The binder covers a mostly helical surface of a bacterial YlbF family regulator. Glutamines and arginines run across this face, interspersed with nonpolar side chains such as leucine, valine, alanine and methionine.

Target sequence: MNTDSVTLSPQLLAATEALAANLHQSEPFVLYRQAHDLLEADAQAQALRRQLSEAQAEVRMRQARGEVTQGDMDHLRTLHRVVQANRVILDYARTQQFAVDYLREVNREISELLGVDFASLARRPGCC

Starting binder, a nanobody (VHH): EVQLVESGGGLVQPGGSLRLSCAASGFTVTFDKDSWVRQAPGKGLEWVSYINLDGSTINYADSVKGRFTISRDNSKNTLYLQMNSLRAEDTASYYCAREYLALSWLGVWGQGTLVTVSS

In silico complex, binder last:
């Protein structure tokens, strides 16, 4: 028998699926999903994402060569300001935080019922 | 609009201590993968220290190990750098750089705080 594999009972799996369904229907997750869909569909927001990603990559490359200037950093801050003024991006960041806070509350309730820190125990050691 | 504001820099003598703070303003967001980065006059960017969301991973550049301590207070959404046993080569502008948890490709940089270590 392979001791590396764990199989959930049908009852525990069904309870897990019910929890996930309730989370998906909750206000935090509905808002987060809506903001995500708007972000993915917004060409201007996606263009800003690409510009910032490229600028970050350029700075990392120049850092390896010792060539980063104050102008490079000012450029990154300017792009950051433009991106942070984008309502679609801001709404996504806010709604993700709302969903994260909700998940933390769920973890608190589960942890209280189990008598252990649920999320902490489920995290793989040394990962990331 | 999230803005990062560093504070705590200034003029200090060799061997002295300073505590840098990086406060976030604007709407409340969670950051993960926070860094302090410094730039000495005429030099490139130097990564100084890193801390993740829950503090389970903390790293230091060899040049500051044992002298600097990074920390974060998630209830205040603030990143800190305690700098002890300061040396002339620590003279630099110090920037906090924080990544949004939601948008990991998106980083926020402060405007920097100048630390000058001189006799």
């Amino acid at each position: 028998m392979n001791t590396d594999s764990v199989t959930l009972s049908p009852q525990l799996l069904a309870a897990t699926e019910a929890l996930a369904a309730n989370l998906h229907q909750s206000e935090p997750f509905v808002l987060y999903r809506q903001a995500h869909d708007l972000l993915e569909a917004d060409a201007q927001a996606q263009a800003l994402r690409r510009q910032l990603s490229e600028a970050q990559a350029e700075v990392r490359m120049r850092q390896a060569r010792g060539e980063v200037t104050q102008g490079d950093m000012d450029h990154l801050r300017t792009l950051h300001r433009v991106v942070q003024a984008n309502r679609v991006i801001l709404d996504y960041a806010r709604t993700q935080q709302f969903a994260v806070d909700y998940l933390r509350e769920v973890n608190r309730e589960i942890s209280e019922l189990l008598g252990v820190d649920f999320a902490s125990l489920a995290r793989r050691p040394g990962c990331c | 609009e999230v803005q990062l504001v560093e504070s705590g820099g200034g003029l200090v003598q060799p061997g002295g201590s300073l505590r840098l703070s990086c406060a976030a303003s604007g709407f409340t967001v969670t950051f993960d993968k926070d860094s302090w980065v410094r730039q000495a006059p005429g030099k490139g960017l130097e990564w100084v220290s890193y801390i993740n969301l829950d503090g389970s991973t903390i790293n230091y550049a060899d040049s500051v190990k044992g002298r600097f301590t990074i920390s974060r207070d998630n209830s205040k959404n603030t990143l800190y750098l305690q700098m002890n046993s300061l040396r002339a080569e620590d003279t630099a502008s110090y920037y906090c750089a924080r990544e949004y948890l939601a948008l990991s490709w998106l980083g926020v940089w402060g405007q920097g705080t100048l630390v000058t270590v001189s006799s």

All structures and effects on binding are computed predictions, not measurements. Residues are numbered sequentially along each chain, without an antibody numbering scheme. Each variant makes its substitutions in the parent, meaning the best binder design up to that point.

## Variant 1: p.Tyr100Phe

This substitution removes the hydroxyl from Tyr100 in the binder's CDR3. The starting design has no reliable placement on the target, so the tyrosine has no assignable contacts. The prediction flags a possible no-op for affinity. The phenylalanine version cannot be placed with confidence either, and the starting design remains the parent.

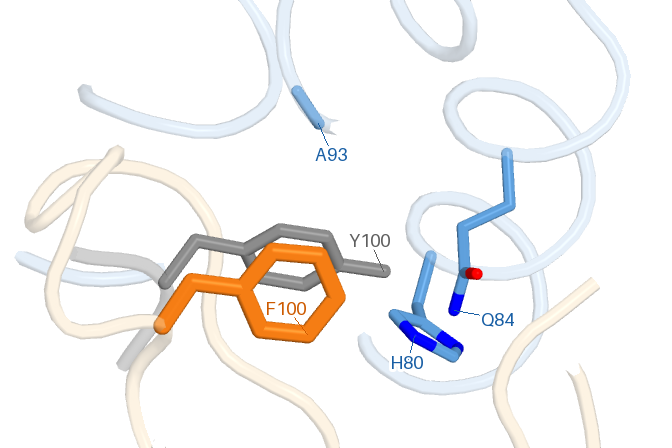
Close-up of p.Tyr100Phe, with the old side chain in gray, the new one in orange and target His80, Gln84 and Ala93 in blue. Dashes in these pictures mark polar contacts in a single prediction; the text goes by what most predictions agree on, which may be fewer bonds.

## Variant 2: p.Gly107Glu

CDR3 Gly107, which has no defined partner, receives an acidic side chain. Benchmarked against the parent, the variant ranks about equally for predicted binding. Its position on the target stays uncertain, so there are no contacts to interpret, and glycine is retained.

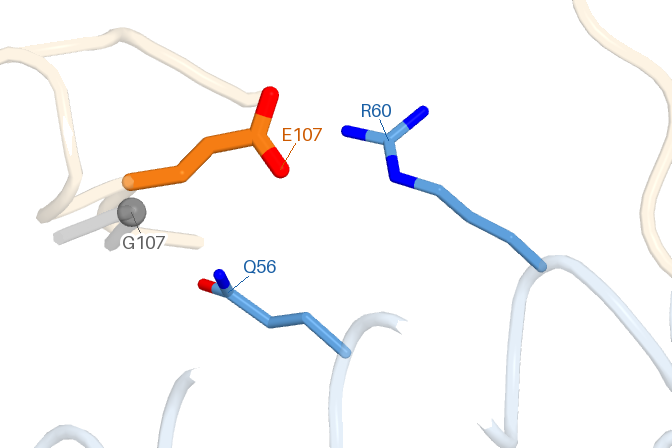
Close-up of p.Gly107Glu with target Gln56 and Arg60.

## Variant 3: p.Thr28Pro/p.Gly107Leu

A rigid proline replaces Thr28 in CDR1, and a nonpolar leucine replaces Gly107 in CDR3. Neither original residue has established contacts. The pair is expected to leave the binder about as able to bind the target as before. No trustworthy binding mode emerges, and neither substitution is kept.

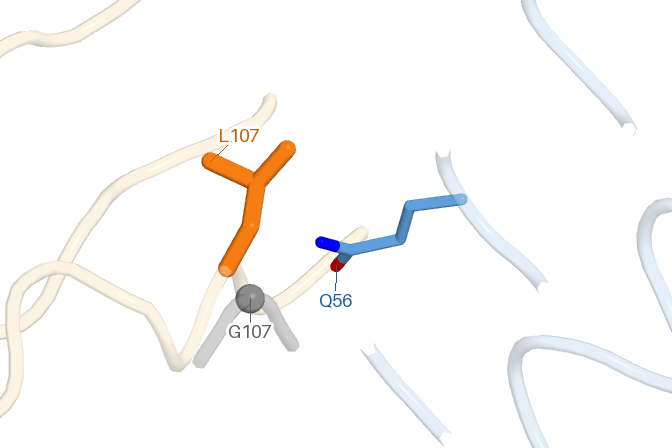
Close-up of p.Gly107Leu with target Gln56.

## Variant 4: p.Val29Tyr/p.Gly107Val

CDR1 Val29 becomes an aromatic tyrosine and CDR3 Gly107 becomes a branched valine, again from positions without assignable contacts. This variant is a keeper: it is predicted to bind better and becomes the parent.

The binder now has a defined pose. Its Tyr29 lies against target Ala93, Arg94 and Gln97, while its Val107 rests on target Gln56 and makes a backbone hydrogen bond to it. The ring may supply a broad contact with the helix, and valine may restrain the loop, but their contributions cannot be separated.

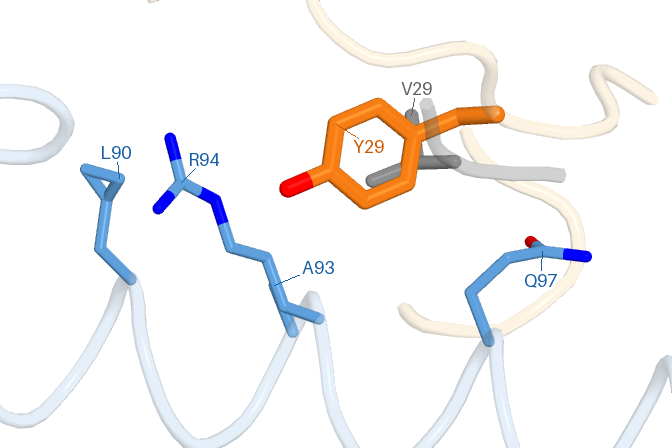
Close-up of p.Val29Tyr with target Leu90, Ala93, Arg94 and Gln97.

## Variant 5: p.Ala102Tyr

Tyrosine replaces CDR3 Ala102, which touches target Gln96 and forms a backbone hydrogen bond to it. Under this substitution, predicted affinity moves sharply upward, and the variant becomes the parent.

Binder Tyr102 covers target Gln96 and Val100 and hydrogen-bonds to target Arg104. The longer side chain probably helps by combining nonpolar surface with a polar tip that reaches farther along the helix. The pose also shifts: binder framework residues Val37 and Leu45 meet target Met73 and Arg77, respectively, and binder Lys33 approaches target Arg60. The binder's N-terminus leaves target Gln84, and its Tyr29 leaves target Arg94.

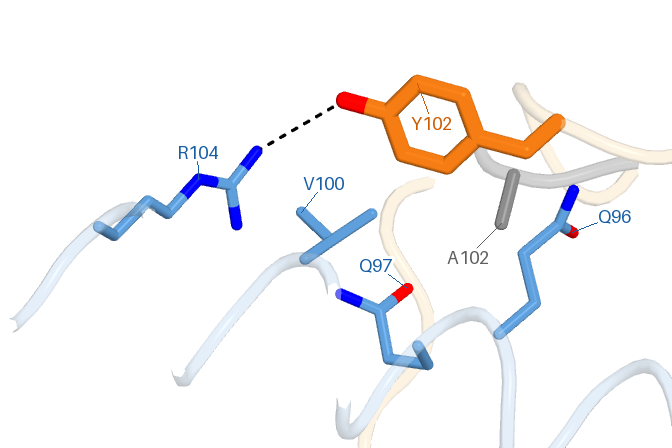
Close-up of p.Ala102Tyr with target Gln96, Gln97, Val100 and Arg104.

## Variant 6: p.Lys33Pro

CDR1 Lys33, whose positive charge sits near that of target Arg60, becomes proline. The prediction flags a possible large loss of affinity, and the parent stands.

Pro33 makes no consistent contact. Binder Leu103 gains target Ala93, but binder Tyr100 loses its hydrogen bond to the backbone of that alanine, along with its packing and hydrogen bond at target Gln96. Proline restricts the backbone and lacks an amide hydrogen, so it may disturb the neighbouring CDR3 enough to outweigh any relief of charge repulsion.

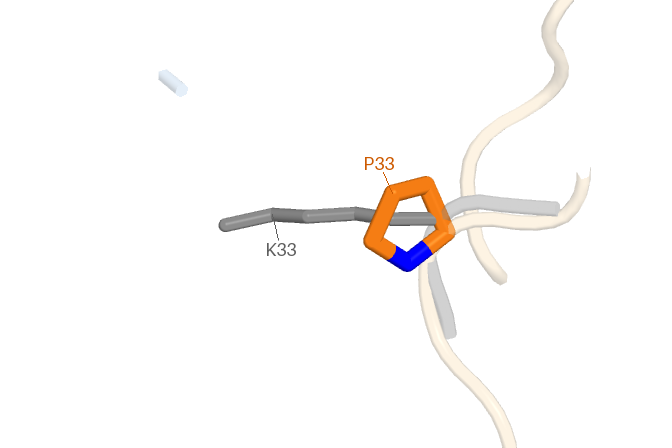
Close-up of p.Lys33Pro, with the old binder laid onto the new pose and no target residue near enough to draw.

## Variant 7: p.Leu103Ser

CDR3 Leu103, which leans on target Tyr92, becomes a small polar serine. Set against the parent, the variant ranks about level for predicted binding and is not adopted.

Ser103 hydrogen-bonds to target Gln96. Binder Tyr29 and Lys33 gain packing with target Arg94 and Arg60, respectively, while binder Trp105 loses target Leu48. These gains and losses appear to cancel.

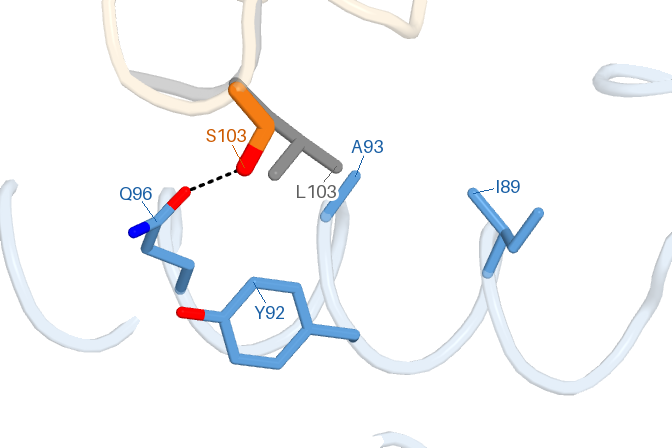
Close-up of p.Leu103Ser with target Ile89, Tyr92, Ala93 and Gln96.

## Variant 8: p.Phe27Asn/p.Val108Gln

Polar amides replace CDR1 Phe27, which sits against target Arg94 and Gln97, and CDR3 Val108, which only grazes target Gln84. The pair is expected to leave the binder far less able to bind, and it is discarded.

The binder can no longer be placed reliably. Losing the ring that covers two long target side chains is a plausible cause, although the change at binder position 108 may contribute.

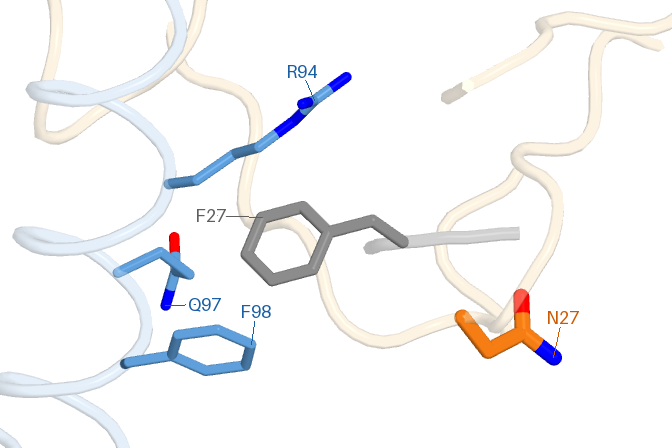
Close-up of p.Phe27Asn with target Arg94, Gln97 and Phe98, the variant laid onto the earlier design's pose.

## Variant 9: p.Phe27Gly/p.Tyr102Phe

Binder Phe27 gives up the side chain that contacts target Arg94 and Gln97. Binder Tyr102, which lies on target Gln96 and Val100, loses the hydroxyl available for its bond to target Arg104. This is a variant to drop, with far worse predicted binding.

No dependable pose remains. The result again fits a need for the Phe27 ring, but the missing hydroxyl or a more flexible CDR1 could also be responsible.

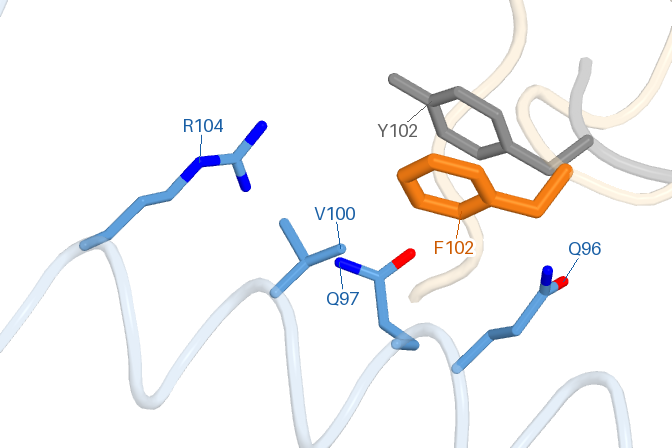
Close-up of p.Tyr102Phe with target Gln96, Gln97, Val100 and Arg104.

## Variant 10: p.Tyr29Ser/p.Tyr100Asp

Serine replaces binder Tyr29, which touches target Ala93. Aspartate replaces binder Tyr100, which nestles among target Ala93, Gln96 and Gln97, hydrogen-bonding to Gln96 and to the backbone of the other two. With these substitutions, predicted affinity moves steeply downward, so both tyrosines stay.

The binding mode becomes uncertain. Two short polar side chains probably cannot cover the helix as the rings do, though the cost of each is unknown.

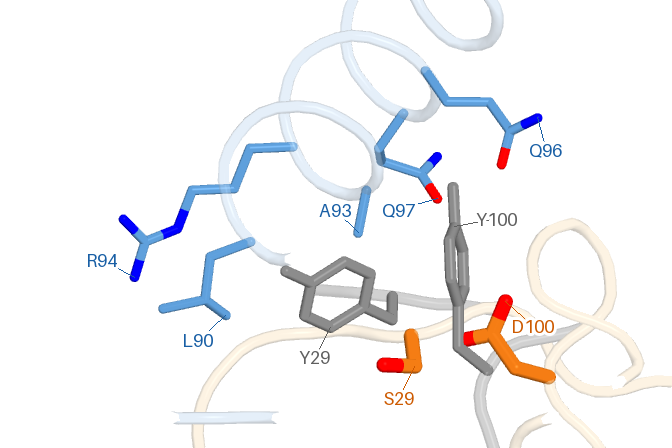
Close-up of p.Tyr29Ser/p.Tyr100Asp with target Leu90, Ala93, Arg94, Gln96 and Gln97.

## Variant 11: p.Val108Phe

CDR3 Val108, in marginal contact with target Gln84, is enlarged to phenylalanine. The prediction flags a possible affinity gain, and this variant becomes the parent.

Phe108 settles against target Gln84 and Leu90, suggesting that the ring fills space valine cannot reach. Binder Tyr29 regains target Arg94, and binder Leu45 adds target Asp74. The improvement comes despite binder Trp47 losing target Met73 and binder Trp105 losing target Leu39 and Leu48.

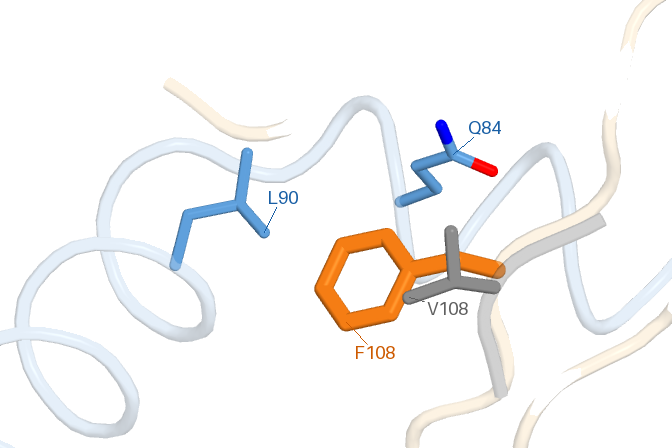
Close-up of p.Val108Phe with target Gln84 and Leu90.

## Variant 12: p.Ser104Leu/p.Phe108Asn

In CDR3, leucine replaces Ser104, which has a backbone hydrogen bond to target Gln56, and asparagine replaces Phe108, which covers target Gln84 and Leu90. Compared with the parent, the variant ranks far lower for predicted binding and is set aside.

Its placement on the target is unresolved. Asparagine is probably a poor substitute for a ring beside a leucine, but the added bulk at binder position 104 may also interfere.

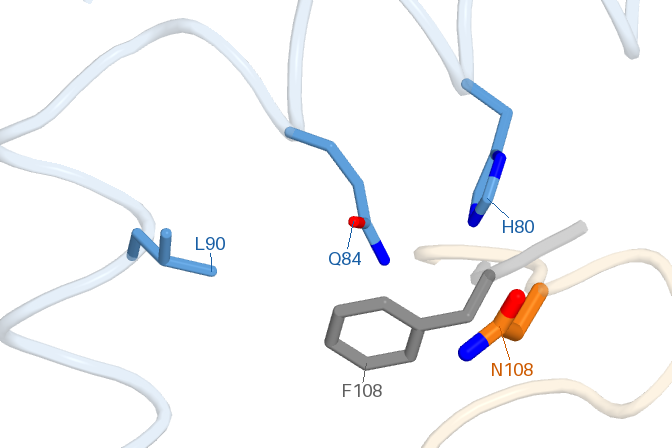
Close-up of p.Phe108Asn with target His80, Gln84 and Leu90.

## Variant 13: p.Ser104Asp

Binder Ser104, with its backbone bond to target Gln56, now changes alone to aspartate. The variant is expected to be about as able to bind as the parent, which keeps its serine. Asp104 makes the same bond, and a contact through the backbone plausibly tolerates either small polar side chain.

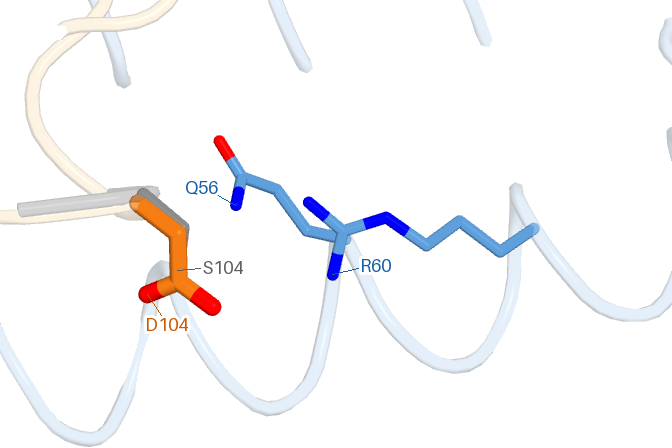
Close-up of p.Ser104Asp with target Gln56 and Arg60.

## Variant 14: p.Tyr29Asn

Asparagine replaces CDR1 Tyr29, whose ring lies over target Ala93 and Arg94. The variant is dropped, as it is predicted to bind far worse.

Asn29 hydrogen-bonds to the backbone of target Ala93 and touches target Gln97. However, binder Phe27 loses that glutamine, and binder Tyr102 loses its bond to target Arg104. The new hydrogen bond apparently cannot make up for aromatic packing, which may also hold the other rings in position.

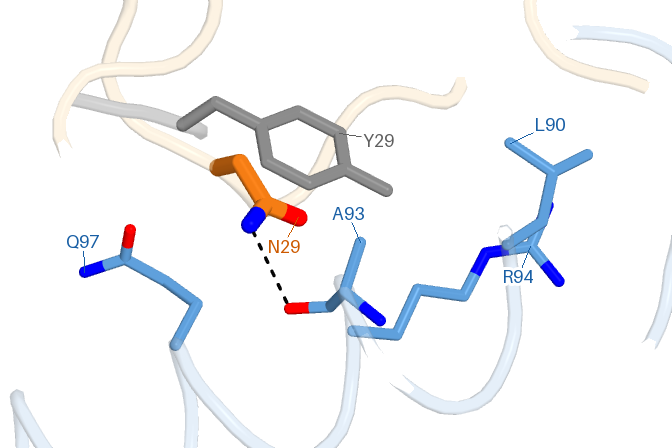
Close-up of p.Tyr29Asn with target Leu90, Ala93, Arg94 and Gln97.

## Variant 15: p.Lys33Tyr/p.Leu106Val

CDR1 Lys33, which has no persistent contact in this parent, becomes tyrosine. CDR3 Leu106, which touches target Leu90, is shortened to valine. Under the pair, modelled affinity moves upward, and both are carried forward.

Tyr33 lies against target Arg60, and Val106 meets target Val83. Binder Phe27 adds target Phe98, while binder Trp47 recovers target Met73. A neutral ring is likely a better neighbour for arginine than another positive charge, and valine may fit its site more closely, but neither is tested alone.

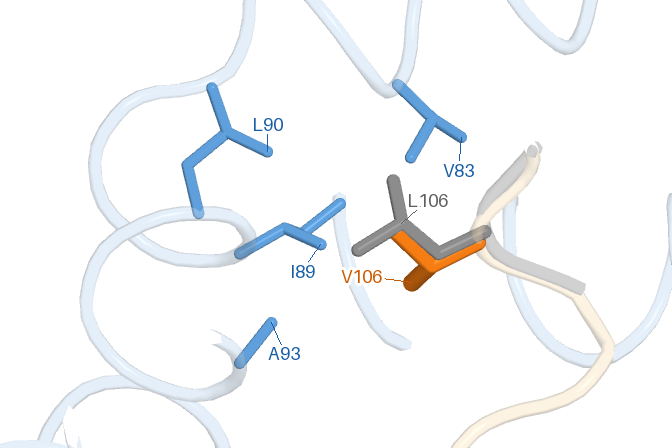
Close-up of p.Leu106Val with target Val83, Ile89, Leu90 and Ala93.

## Variant 16: p.Thr30Ser

CDR1 Thr30, which hydrogen-bonds to target Gln97 through both backbone and side chain, loses a methyl group. The prediction flags affinity as possibly unchanged, and threonine stays. Ser30 preserves both bonds, suggesting that the methyl contributes little.

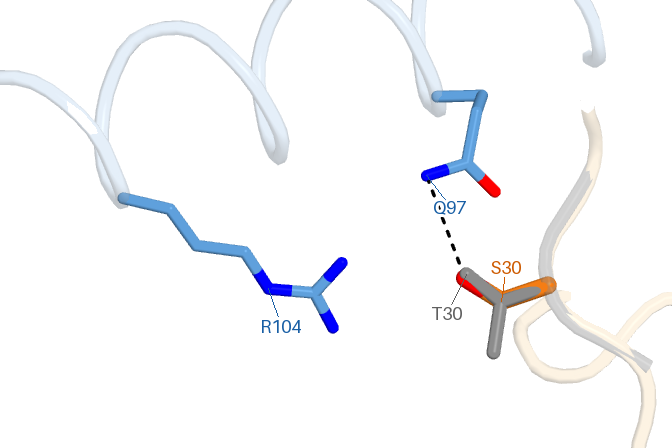
Close-up of p.Thr30Ser with target Gln97 and Arg104.

## Variant 17: p.Tyr100Arg

Arginine replaces CDR3 Tyr100, which both packs and hydrogen-bonds at target Ala93, Gln96 and Gln97. Benchmarked against the parent, the variant ranks far lower for predicted binding and is not kept.

Arg100 hydrogen-bonds to all three residues but lacks the packing. The pose shifts, giving binder Asp32 a salt bridge with target Arg104, while binder Val37, Gly44 and Leu45 lose contacts with target Met73, Gln70 and Asp74, respectively. The flat ring seems to seat the binder in a way that polar bonds alone do not.

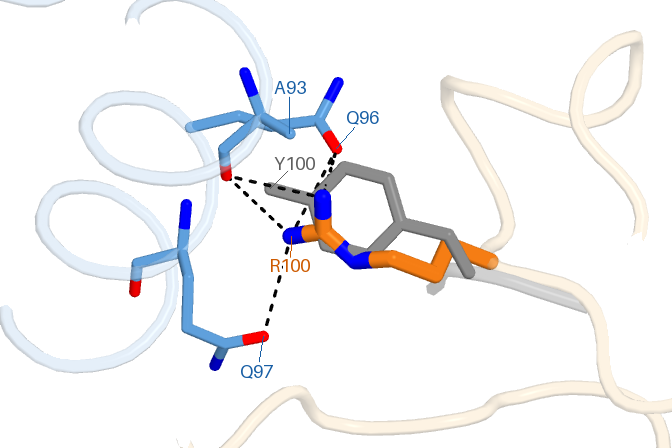
Close-up of p.Tyr100Arg with target Ala93, Gln96 and Gln97, the old binder laid onto the new pose.

## Variant 18: p.Tyr102Thr/p.Phe108Val

Threonine replaces binder Tyr102, which contacts target Gln96, Val100 and Arg104. Binder Phe108, on target Gln84 and Leu90, reverts to valine. With both changes, predicted affinity falls sharply, and the parent is retained.

The pose is no longer reliable. Both positions benefit from a ring in earlier single substitutions, so shrinking them together probably removes support at two separate patches.

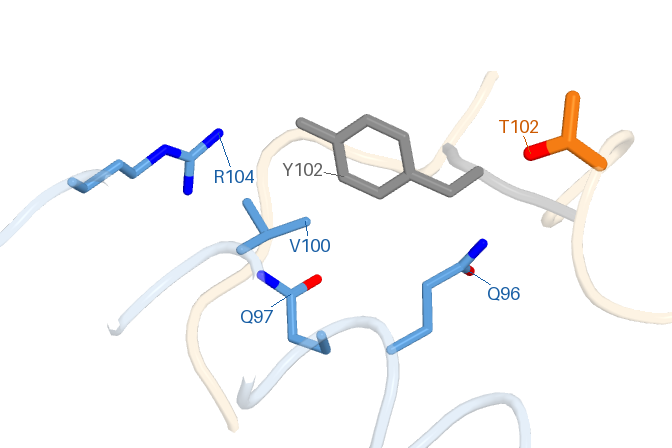
Close-up of p.Tyr102Thr with target Gln96, Gln97, Val100 and Arg104, the variant laid onto the earlier design's pose.

## What the predictions favor

The best design is variant 15, which carries p.Val29Tyr/p.Lys33Tyr/p.Ala102Tyr/p.Leu106Val/p.Gly107Val/p.Val108Phe. It has a confidently modelled interface and is predicted to bind far better than the starting design.

Final sequence: EVQLVESGGGLVQPGGSLRLSCAASGFTYTFDYDSWVRQAPGKGLEWVSYINLDGSTINYADSVKGRFTISRDNSKNTLYLQMNSLRAEDTASYYCAREYLYLSWVVFWGQGTLVTVSS

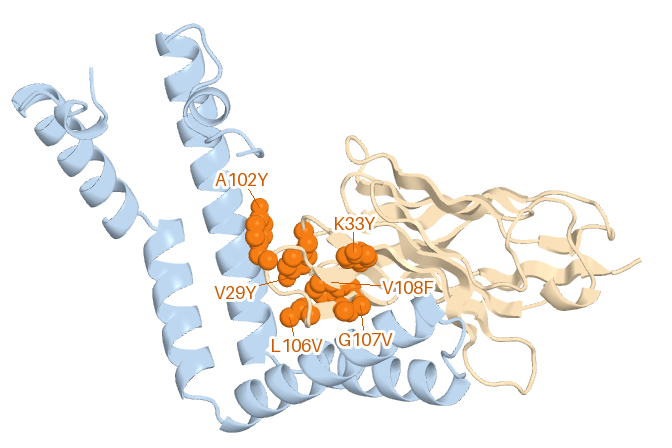
The whole final complex, with the target in pale blue, the binder in pale orange and side chains that differ from the start as orange spheres.

Above all, the predictions favor aromatic side chains along the target helix from Leu90 to Arg104. Single substitutions support tyrosine at binder positions 29, 100 and 102, the last two adding hydrogen bonds to their packing, and phenylalanine at 108. Binder Phe27 joins this row of rings, though it is only tested in pairs.

Paired substitutions also support binder Tyr33 beside target Arg60 and compact valines at binder positions 106 and 107. Other modelled contacts are untested. Binder Glu99 and Glu1 form salt bridges with target Arg60 and Arg94, respectively, and binder Trp105 sits among target Arg49, Leu52, Val83 and Ile89. The binder's framework residues Val37, Leu45, Trp47 and Trp109 cover the target around Met73, Arg77 and His80.

There is some latitude in the binder, without predicted gain, for serine at 30 or 103 and aspartate at 104. The predictions disfavor proline at 33, arginine at 100, and replacing the interface rings with small or polar side chains, even where the replacement makes hydrogen bonds of its own.